The target is a DUF3303 domain-containing protein from Chloroflexota, possibly a single domain of it: MPKYFMTWEVDPTRVPIDLKERSALWSGMMEMIKQQMKDGTTTEWGSFVGEAKGYSIGEQSEKELVKTLQQYYPYVTFEVHRVMTVDEMVEVIKSLGE

The starting binder is a nanobody, numbered sequentially along its chain: QVQLVESGGGLVQSGDSLRLSCTASGRDFSPATMGWYRQAPGKRRELVADINYLGRTNYADSVKGRFTISRDNTKDTVYLQMNSLKPEDTAVYYCNAYNFLLGLDYWGKGTQVTVSS

This is the structural model for those sequences.
């Protein structure tokens, strides 16, 4: 499975001013994140203290990742980086000597 | 004090459509998820469909492709469009609204849907 490091950022123009609506939005997102962690598609998630930004690490196909990210539209934007593990890099480096 | 008011139930024939609606009212209501459950006589209450504030939906397998849930966050209202109704859809349909972070879980009194063959 492809591995991704992502940053996420809440769009402040989309966040409700009303506290009760904002709580419903946060609860919805936290429930979705907890489910993603339970099913293994997200392995780490964090919010930067004092910011409306954070990161996540997970594994999904590119197509499924796009579907997952769309569930947060239009409240959250993402910067997505597909990454290689140390073991994958070792395999690449070994192939260079052939 | 949150109240959920369902409407749109009734008696219809197999193949017909109905649209249920449920409006939440109250001073301190913050529904993260709204949805519909149903209970036929002698059976346990089962999820039909739910939808969260962001629009993510879940459906029971028995209604996929026939039922569509939607919500209007500005009115705290959830809708269930029920197409191609079958006699096995006969049940009392209950509106549910909850917020798991706040530990809030509210239920409507239910609306009867009866589908004759």
């Amino acid at each position: 499975m492809p591995k991704y490091f992502m940053t996420w950022e809440v769009d402040p123009t989309r966040v409700p001013i009303d506290l009760k609506e904002r709580s419903a939005l946060w609860s919805g997102m936290m429930e979705m994140i907890k489910q993603q962690m339970k099913d293994g598609t997200t392995t780490e998630w964090g919010s930067f203290v004092g910011e409306a930004k954070g990161y996540s690490i997970g594994e999904q196909s590119e197509k499924e990742l796009v579907k997952t990210l769309q569930q947060y539209y239009p409240y959250v934007t993402f910067e997505v980086h597909r990454v290689m593990t140390v073991d994958e890099m070792v395999e690449v480096i070994k192939s260079l000597g052939e | 004090q949150v109240q959920l008011v369902e409407s749109g139930g009734g008696l219809v024939q197999s193949g017909d459509s109905l649209r249920l609606s449920c409006t939440a009212s109250g001073r301190d209501f913050s529904p993260a998820t709204m949805g519909w459950y149903r209970q036929a006589p002698g059976k346990r209450r089962e999820l039909v469909a739910d939808i969260n504030y962001l629009g993510r939906t879940n459906y029971a397998d028995s209604v996929k492709g026939r039922f569509t849930i939607s919500r209007d966050n500005t009115k705290d209202t959830v809708y269930l469009q029920m197409n191609s109704l079958k006699p096995e859809d006969t049940a009392v349909y209950y509106c549910n609204a909850y917020n798991f972070l706040l530990g809030l879980d509210y239920w409507g009194k239910g609306t009867q849907v009866t589908v004759s063959s």

The site is largely helical, centring on target residues K20 to K34, with Q71 and Y75 alongside. At the start, the binder's CDR1 meets target K20, A24 and S27, its CDR2 covers a mostly hydrophobic patch around target L25, M29 and M32, and its CDR3 lies against target W26, S27, M30 and K34. All structures and binding outcomes described here are computed predictions, not measurements.

The first trial pairs N52W and R56H in CDR2. Judged against the starting design, the variant's predicted hold on the target is far looser. Binder N52 only grazes target G28 and M32, while R56 rests against target M32 and Q71. The variant cannot be placed reliably, so crowding by tryptophan and the shorter reach of histidine both remain possible causes.

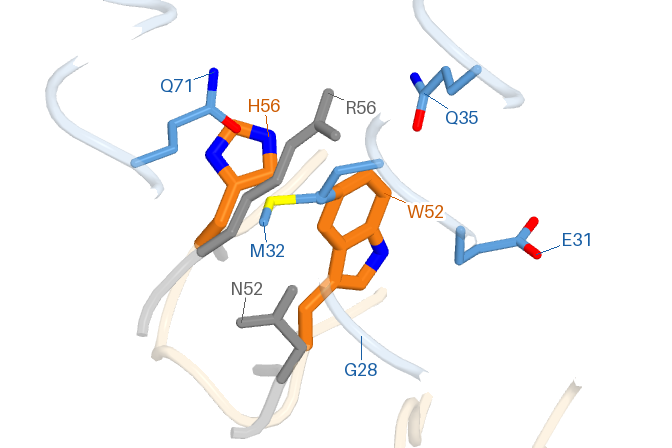
N52W and R56H near target G28, E31, M32, Q35 and Q71, with old side chains gray, new ones orange and target residues blue. The close-ups each come from a single predicted structure, whose polar contacts are dashed; a bond that most other predictions lack is treated as absent in the text.

With R27Q in CDR1 and N52V in CDR2, the interface is predicted to bind much worse. Binder R27 makes only marginal contact with target K20, and valine replaces the polar amide near target G28 and M32. No dependable complex emerges, and the mutations cannot be judged separately.

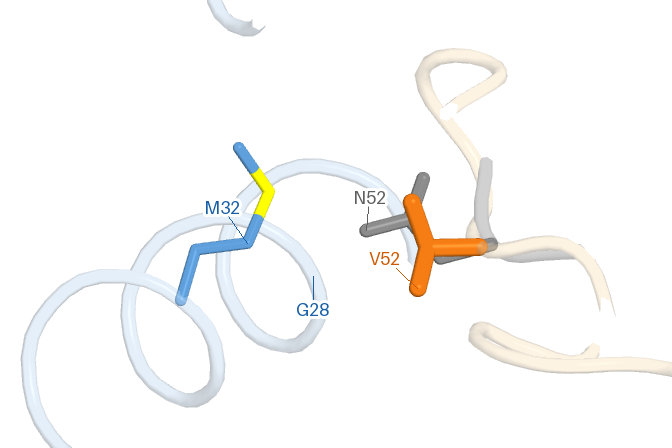
N52V, laid onto the earlier design's pose, beside target G28 and M32.

The N52F variant shows far poorer predicted binding. Its placement is also uncertain, but here position 52 changes alone. Since every replacement so far is hydrophobic, the spot beside target G28 may need a compact polar residue, despite how little asparagine touches.

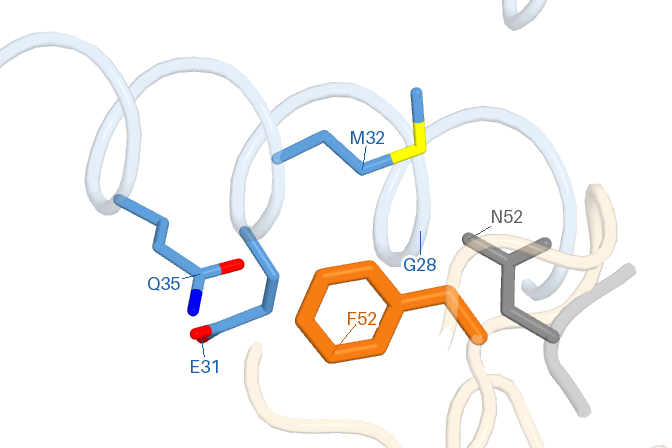
N52F with target G28, E31, M32 and Q35.

As a result of D28N in CDR1, much predicted affinity is lost. Binder D28 lies against target K20, and no convincing binding geometry is found for the variant. Asparagine keeps the size but removes the charge, suggesting that attraction to the lysine matters.

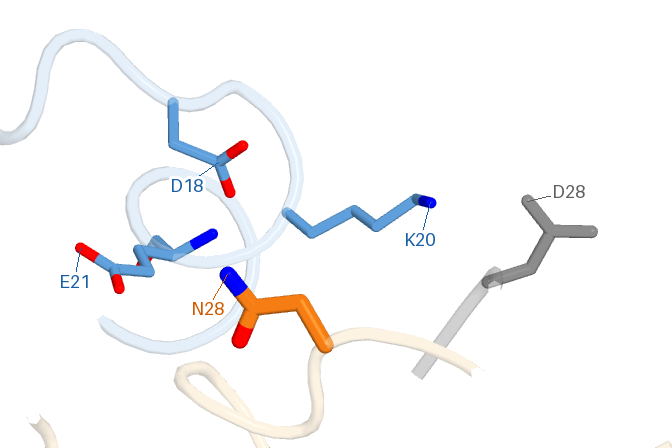
D28N, laid onto the earlier design's pose, near target D18, K20 and E21.

With Y98D in CDR3, modelled engagement with the target likely intensifies. The tyrosine merely brushes target E31, and the aspartate makes no lasting contact, so the contacts do not explain the gain. Y98D is carried forward.

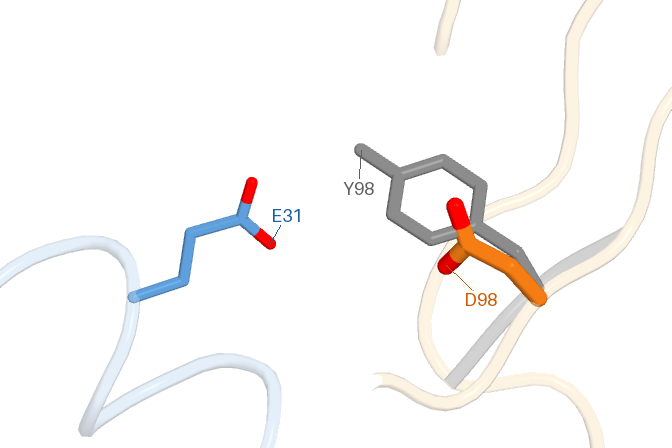
Y98D beside target E31.

The next trial combines L101I and L104D in CDR3. Judged against the running best, the variant's predicted hold is firmer. Binder L101 contacts target S27, whereas isoleucine also reaches M30 and E31, perhaps because its branched shape suits the helix surface. Position 104 stays clear of the target either way, and binder S30 shifts its packing from target K20 to A24. Both mutations are kept, with their separate contributions unknown.

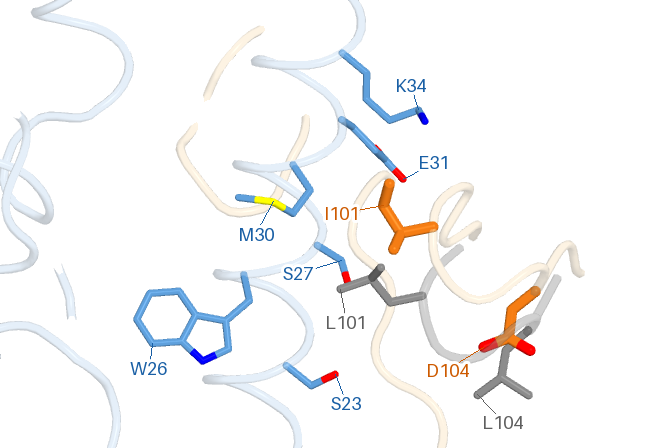
L101I and L104D with target S23, W26, S27, M30, E31 and K34.

For the N99K and F100Y variant, again in CDR3, the interface is expected to bind much worse. Binder N99 hydrogen-bonds to target S27, and F100 lies against target E31 and bonds to it through the backbone. Lysine may be too long to preserve the bond to S27, but the variant has no trustworthy placement and the tyrosine could also be responsible.

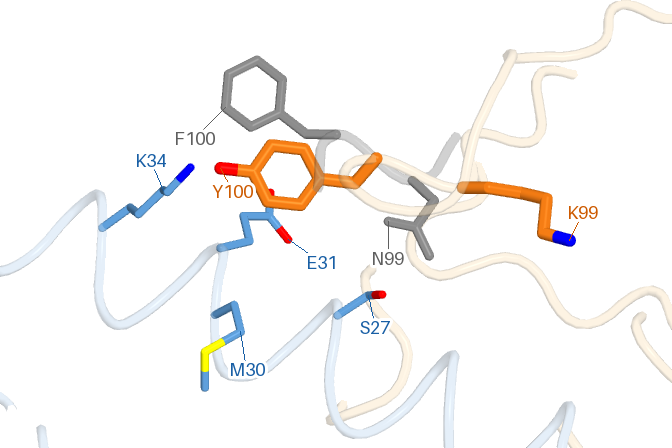
N99K and F100Y near target S27, M30, E31 and K34.

The F29Y and S30L variant, in CDR1, shows much poorer computed binding. Either ring at position 29 only skims target K20. Binder S30 hydrogen-bonds to the backbone of K20 and fits against target S23 and A24, whereas leucine has no hydroxyl and leans on K20 and E21. The salt bridge to K20 passes from binder D76, in the framework, to D28, and binder Y53 loses target E21. Losing the serine anchor is a plausible cause, though it is not isolated.

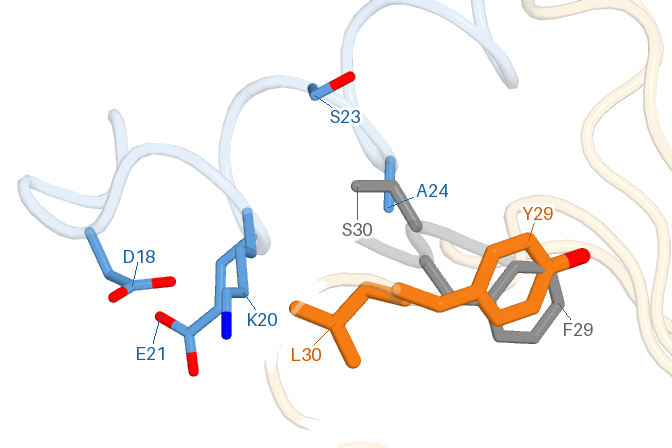
F29Y and S30L with target D18, K20, E21, S23 and A24.

As a result of A32V in CDR1 and F100L in CDR3, predicted affinity is lost. Valine extends the binder's contact from target S27 to G28 and E31. Leucine keeps the backbone bond to E31 but not the ring's packing, and binder L54 loses target Y72. Nonpolar bulk may suit the glutamate's surroundings poorly, although neither mutation is tested alone.

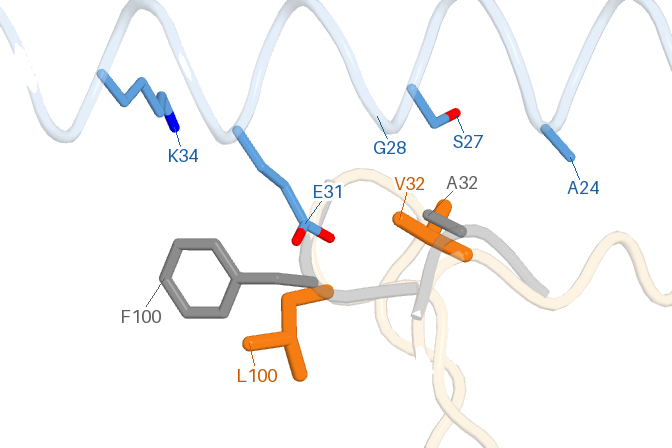
A32V and F100L near target A24, S27, G28, E31 and K34.

With T33D in CDR1, modelled engagement likely fades sharply. Binder T33 hydrogen-bonds to target E31, and aspartate replaces that bond with a negative charge beside another. Repulsion may displace the binder, since its S30 also loses the bond to target K20 and contact with A24, and its L54 loses target Y72.

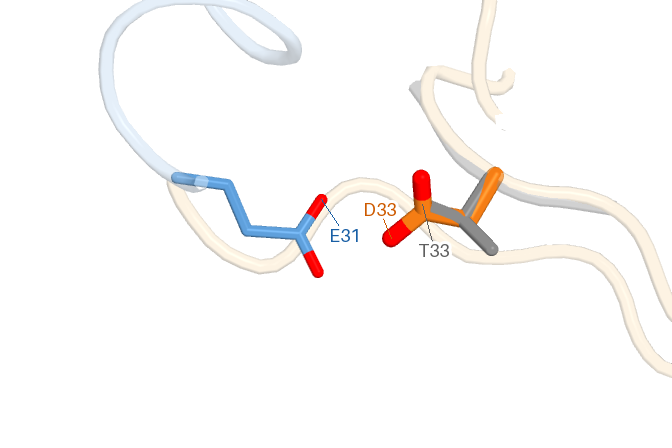
T33D beside target E31.

T33I is next combined with N52R. Judged against the running best, the predicted hold is far looser. Isoleucine cannot reproduce the threonine's bond to target E31, and arginine puts a long side chain by target G28 and M32. Either could be responsible, and the complex is too uncertain to tell.

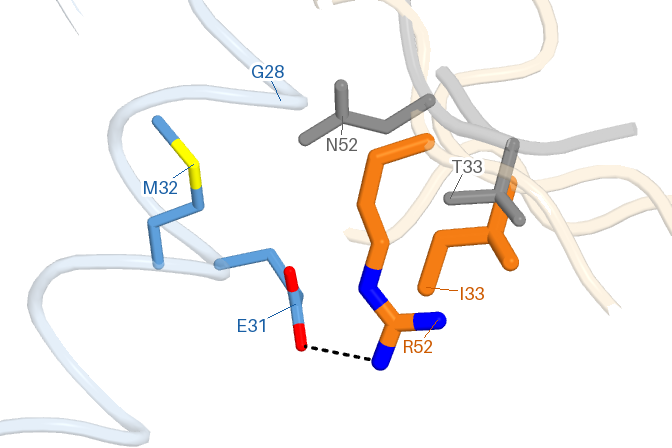
T33I and N52R with target G28, E31 and M32.

For the R56Q variant, the interface is predicted to bind much worse. Binder R56 lies along target M32 and Q71, and with the shorter, neutral glutamine no reliable arrangement is found. The arginine's reach, its charge or both appear to matter.

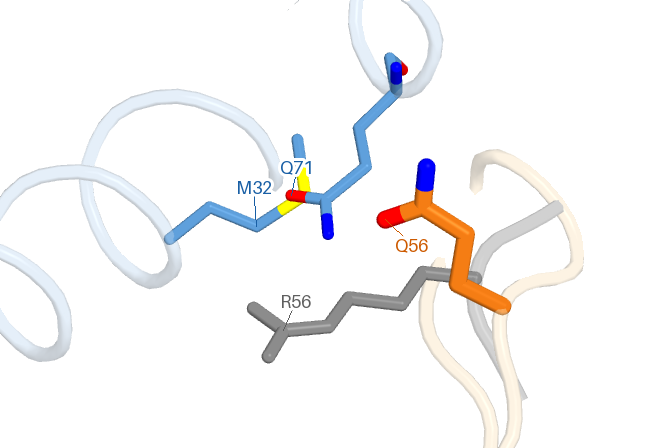
R56Q near target M32 and Q71.

The R56D variant shows far poorer predicted binding. Aspartate shortens the side chain facing target M32 and Q71 further and reverses its charge, again leaving the complex unresolved. Histidine, glutamine and aspartate all fall short of arginine in both length and positive charge, so these properties cannot be disentangled.

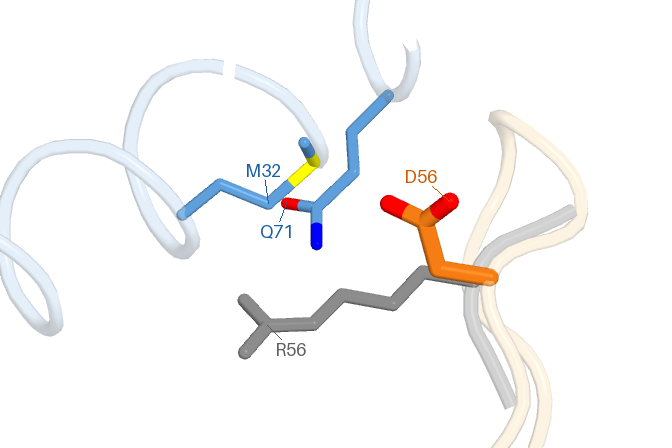
R56D, laid onto the earlier design's pose, near target M32 and Q71.

As a result of L102V in CDR3, computed affinity is lost. Leucine lightly touches target S23 and S27, and the shorter valine keeps no persistent contact. Binder R27 gains a backbone bond to target K20 and F100 reaches target K34, but binder S30 trades its bond to K20 and contact with A24 for simple packing against K20, and R56 loses target Q71. The leucine may therefore help set the binder's orientation.

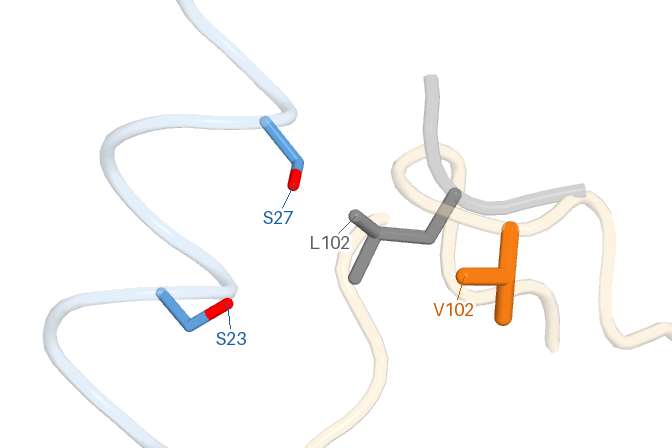
L102V beside target S23 and S27.

With Y53F in CDR2 and F100S in CDR3, modelled engagement likely intensifies. Phenylalanine retains the tyrosine's contacts with target E21, A24 and L25 and adds P16, consistent with a largely nonpolar niche. Serine keeps the backbone bond and packing with target E31 and adds a side-chain hydrogen bond to it. Either may supply the gain, and both are carried forward.

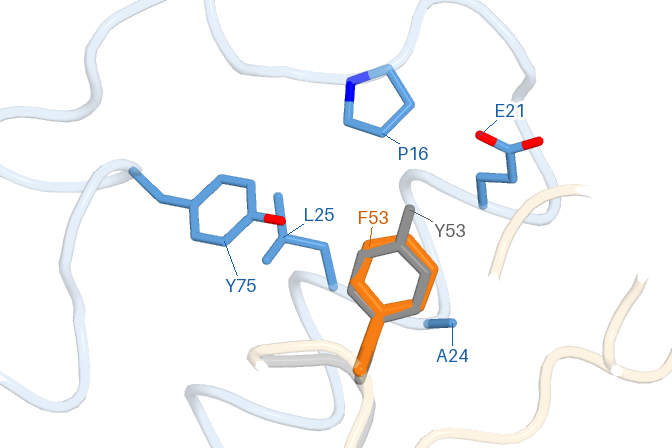
Y53F with target P16, E21, A24, L25 and Y75.

The following trial makes A32S. Judged against the running best, the predicted hold is firmer. Serine preserves the alanine's contact with target S27 and hydrogen-bonds to target E31, while binder T33 gives up its own bond to that residue. Position 32 may be the better placed donor, and it offers a hydroxyl that valine lacks. A32S is kept.

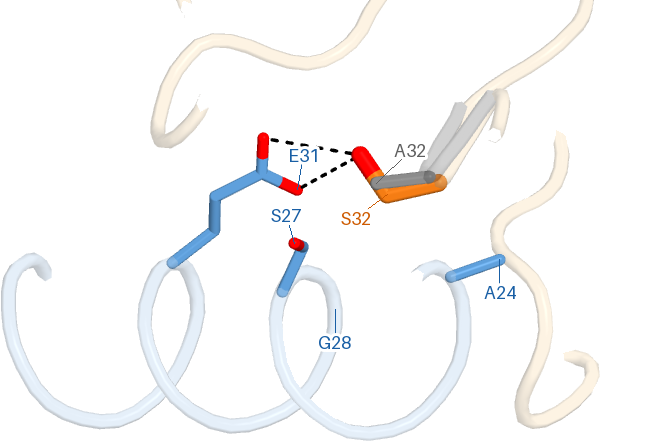
A32S near target A24, S27, G28 and E31.

For the P31W variant, in CDR1, the interface is expected to bind much worse. Binder P31 sits at the edge of contact with target K20 and A24, and the variant has no credible placement. Tryptophan may crowd the helix, or the loop may need proline's rigidity.

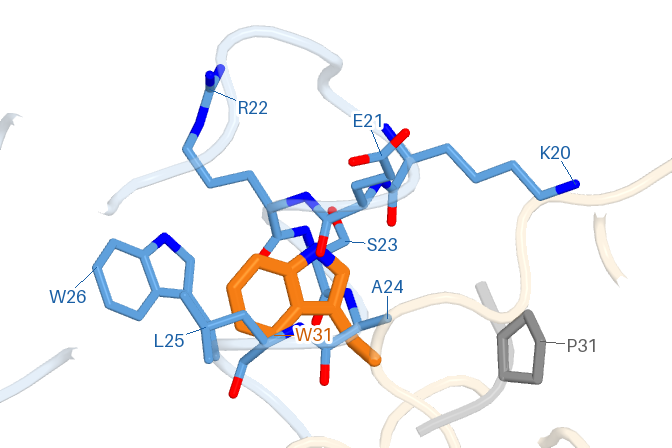
P31W, laid onto the earlier design's pose, along target K20 to W26.

The best design overall carries A32S, Y53F, Y98D, F100S, L101I and L104D. It is predicted to bind far better than the start, with a confidently modelled interface: QVQLVESGGGLVQSGDSLRLSCTASGRDFSPSTMGWYRQAPGKRRELVADINFLGRTNYADSVKGRFTISRDNTKDTVYLQMNSLKPEDTAVYYCNADNSILGDDYWGKGTQVTVSS

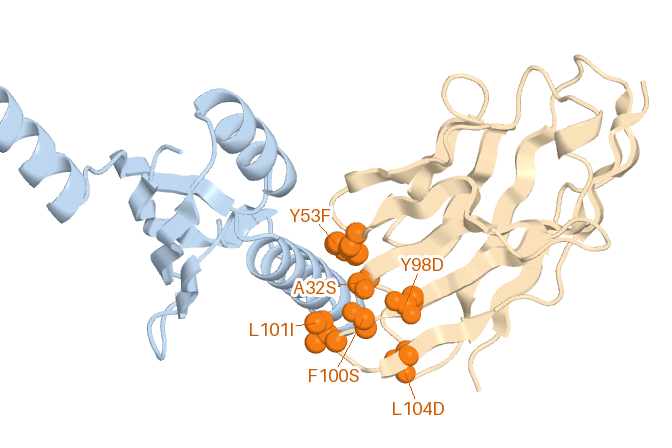
The final complex, with the target pale blue, the binder pale orange and side chains that differ from the start as orange spheres.

The predictions favor a binder that combines small hydrogen-bonding residues along the target helix with hydrophobic packing beside them. Binder S32 and S100 donate to target E31, N99 bonds to target S27, and S30 to the backbone of target K20, whose charge is met by binder D76. Binder F53 covers target P16, E21, A24 and L25, L54 occupies the patch around target M29, M32, Y72 and Y75, and I101 lies against target M30. The long, basic R56 is preferred by target Q71, and binder D28, P31, N52 and L102 are best retained despite their modest contacts.

The predictions disfavor bulky residues at binder positions 31 and 52, shorter ones at 56 and 102, and neutralizing D28. They also disfavor an acid at position 33, facing target E31, although that caution is local, since binder D98 is tolerated near the same glutamate.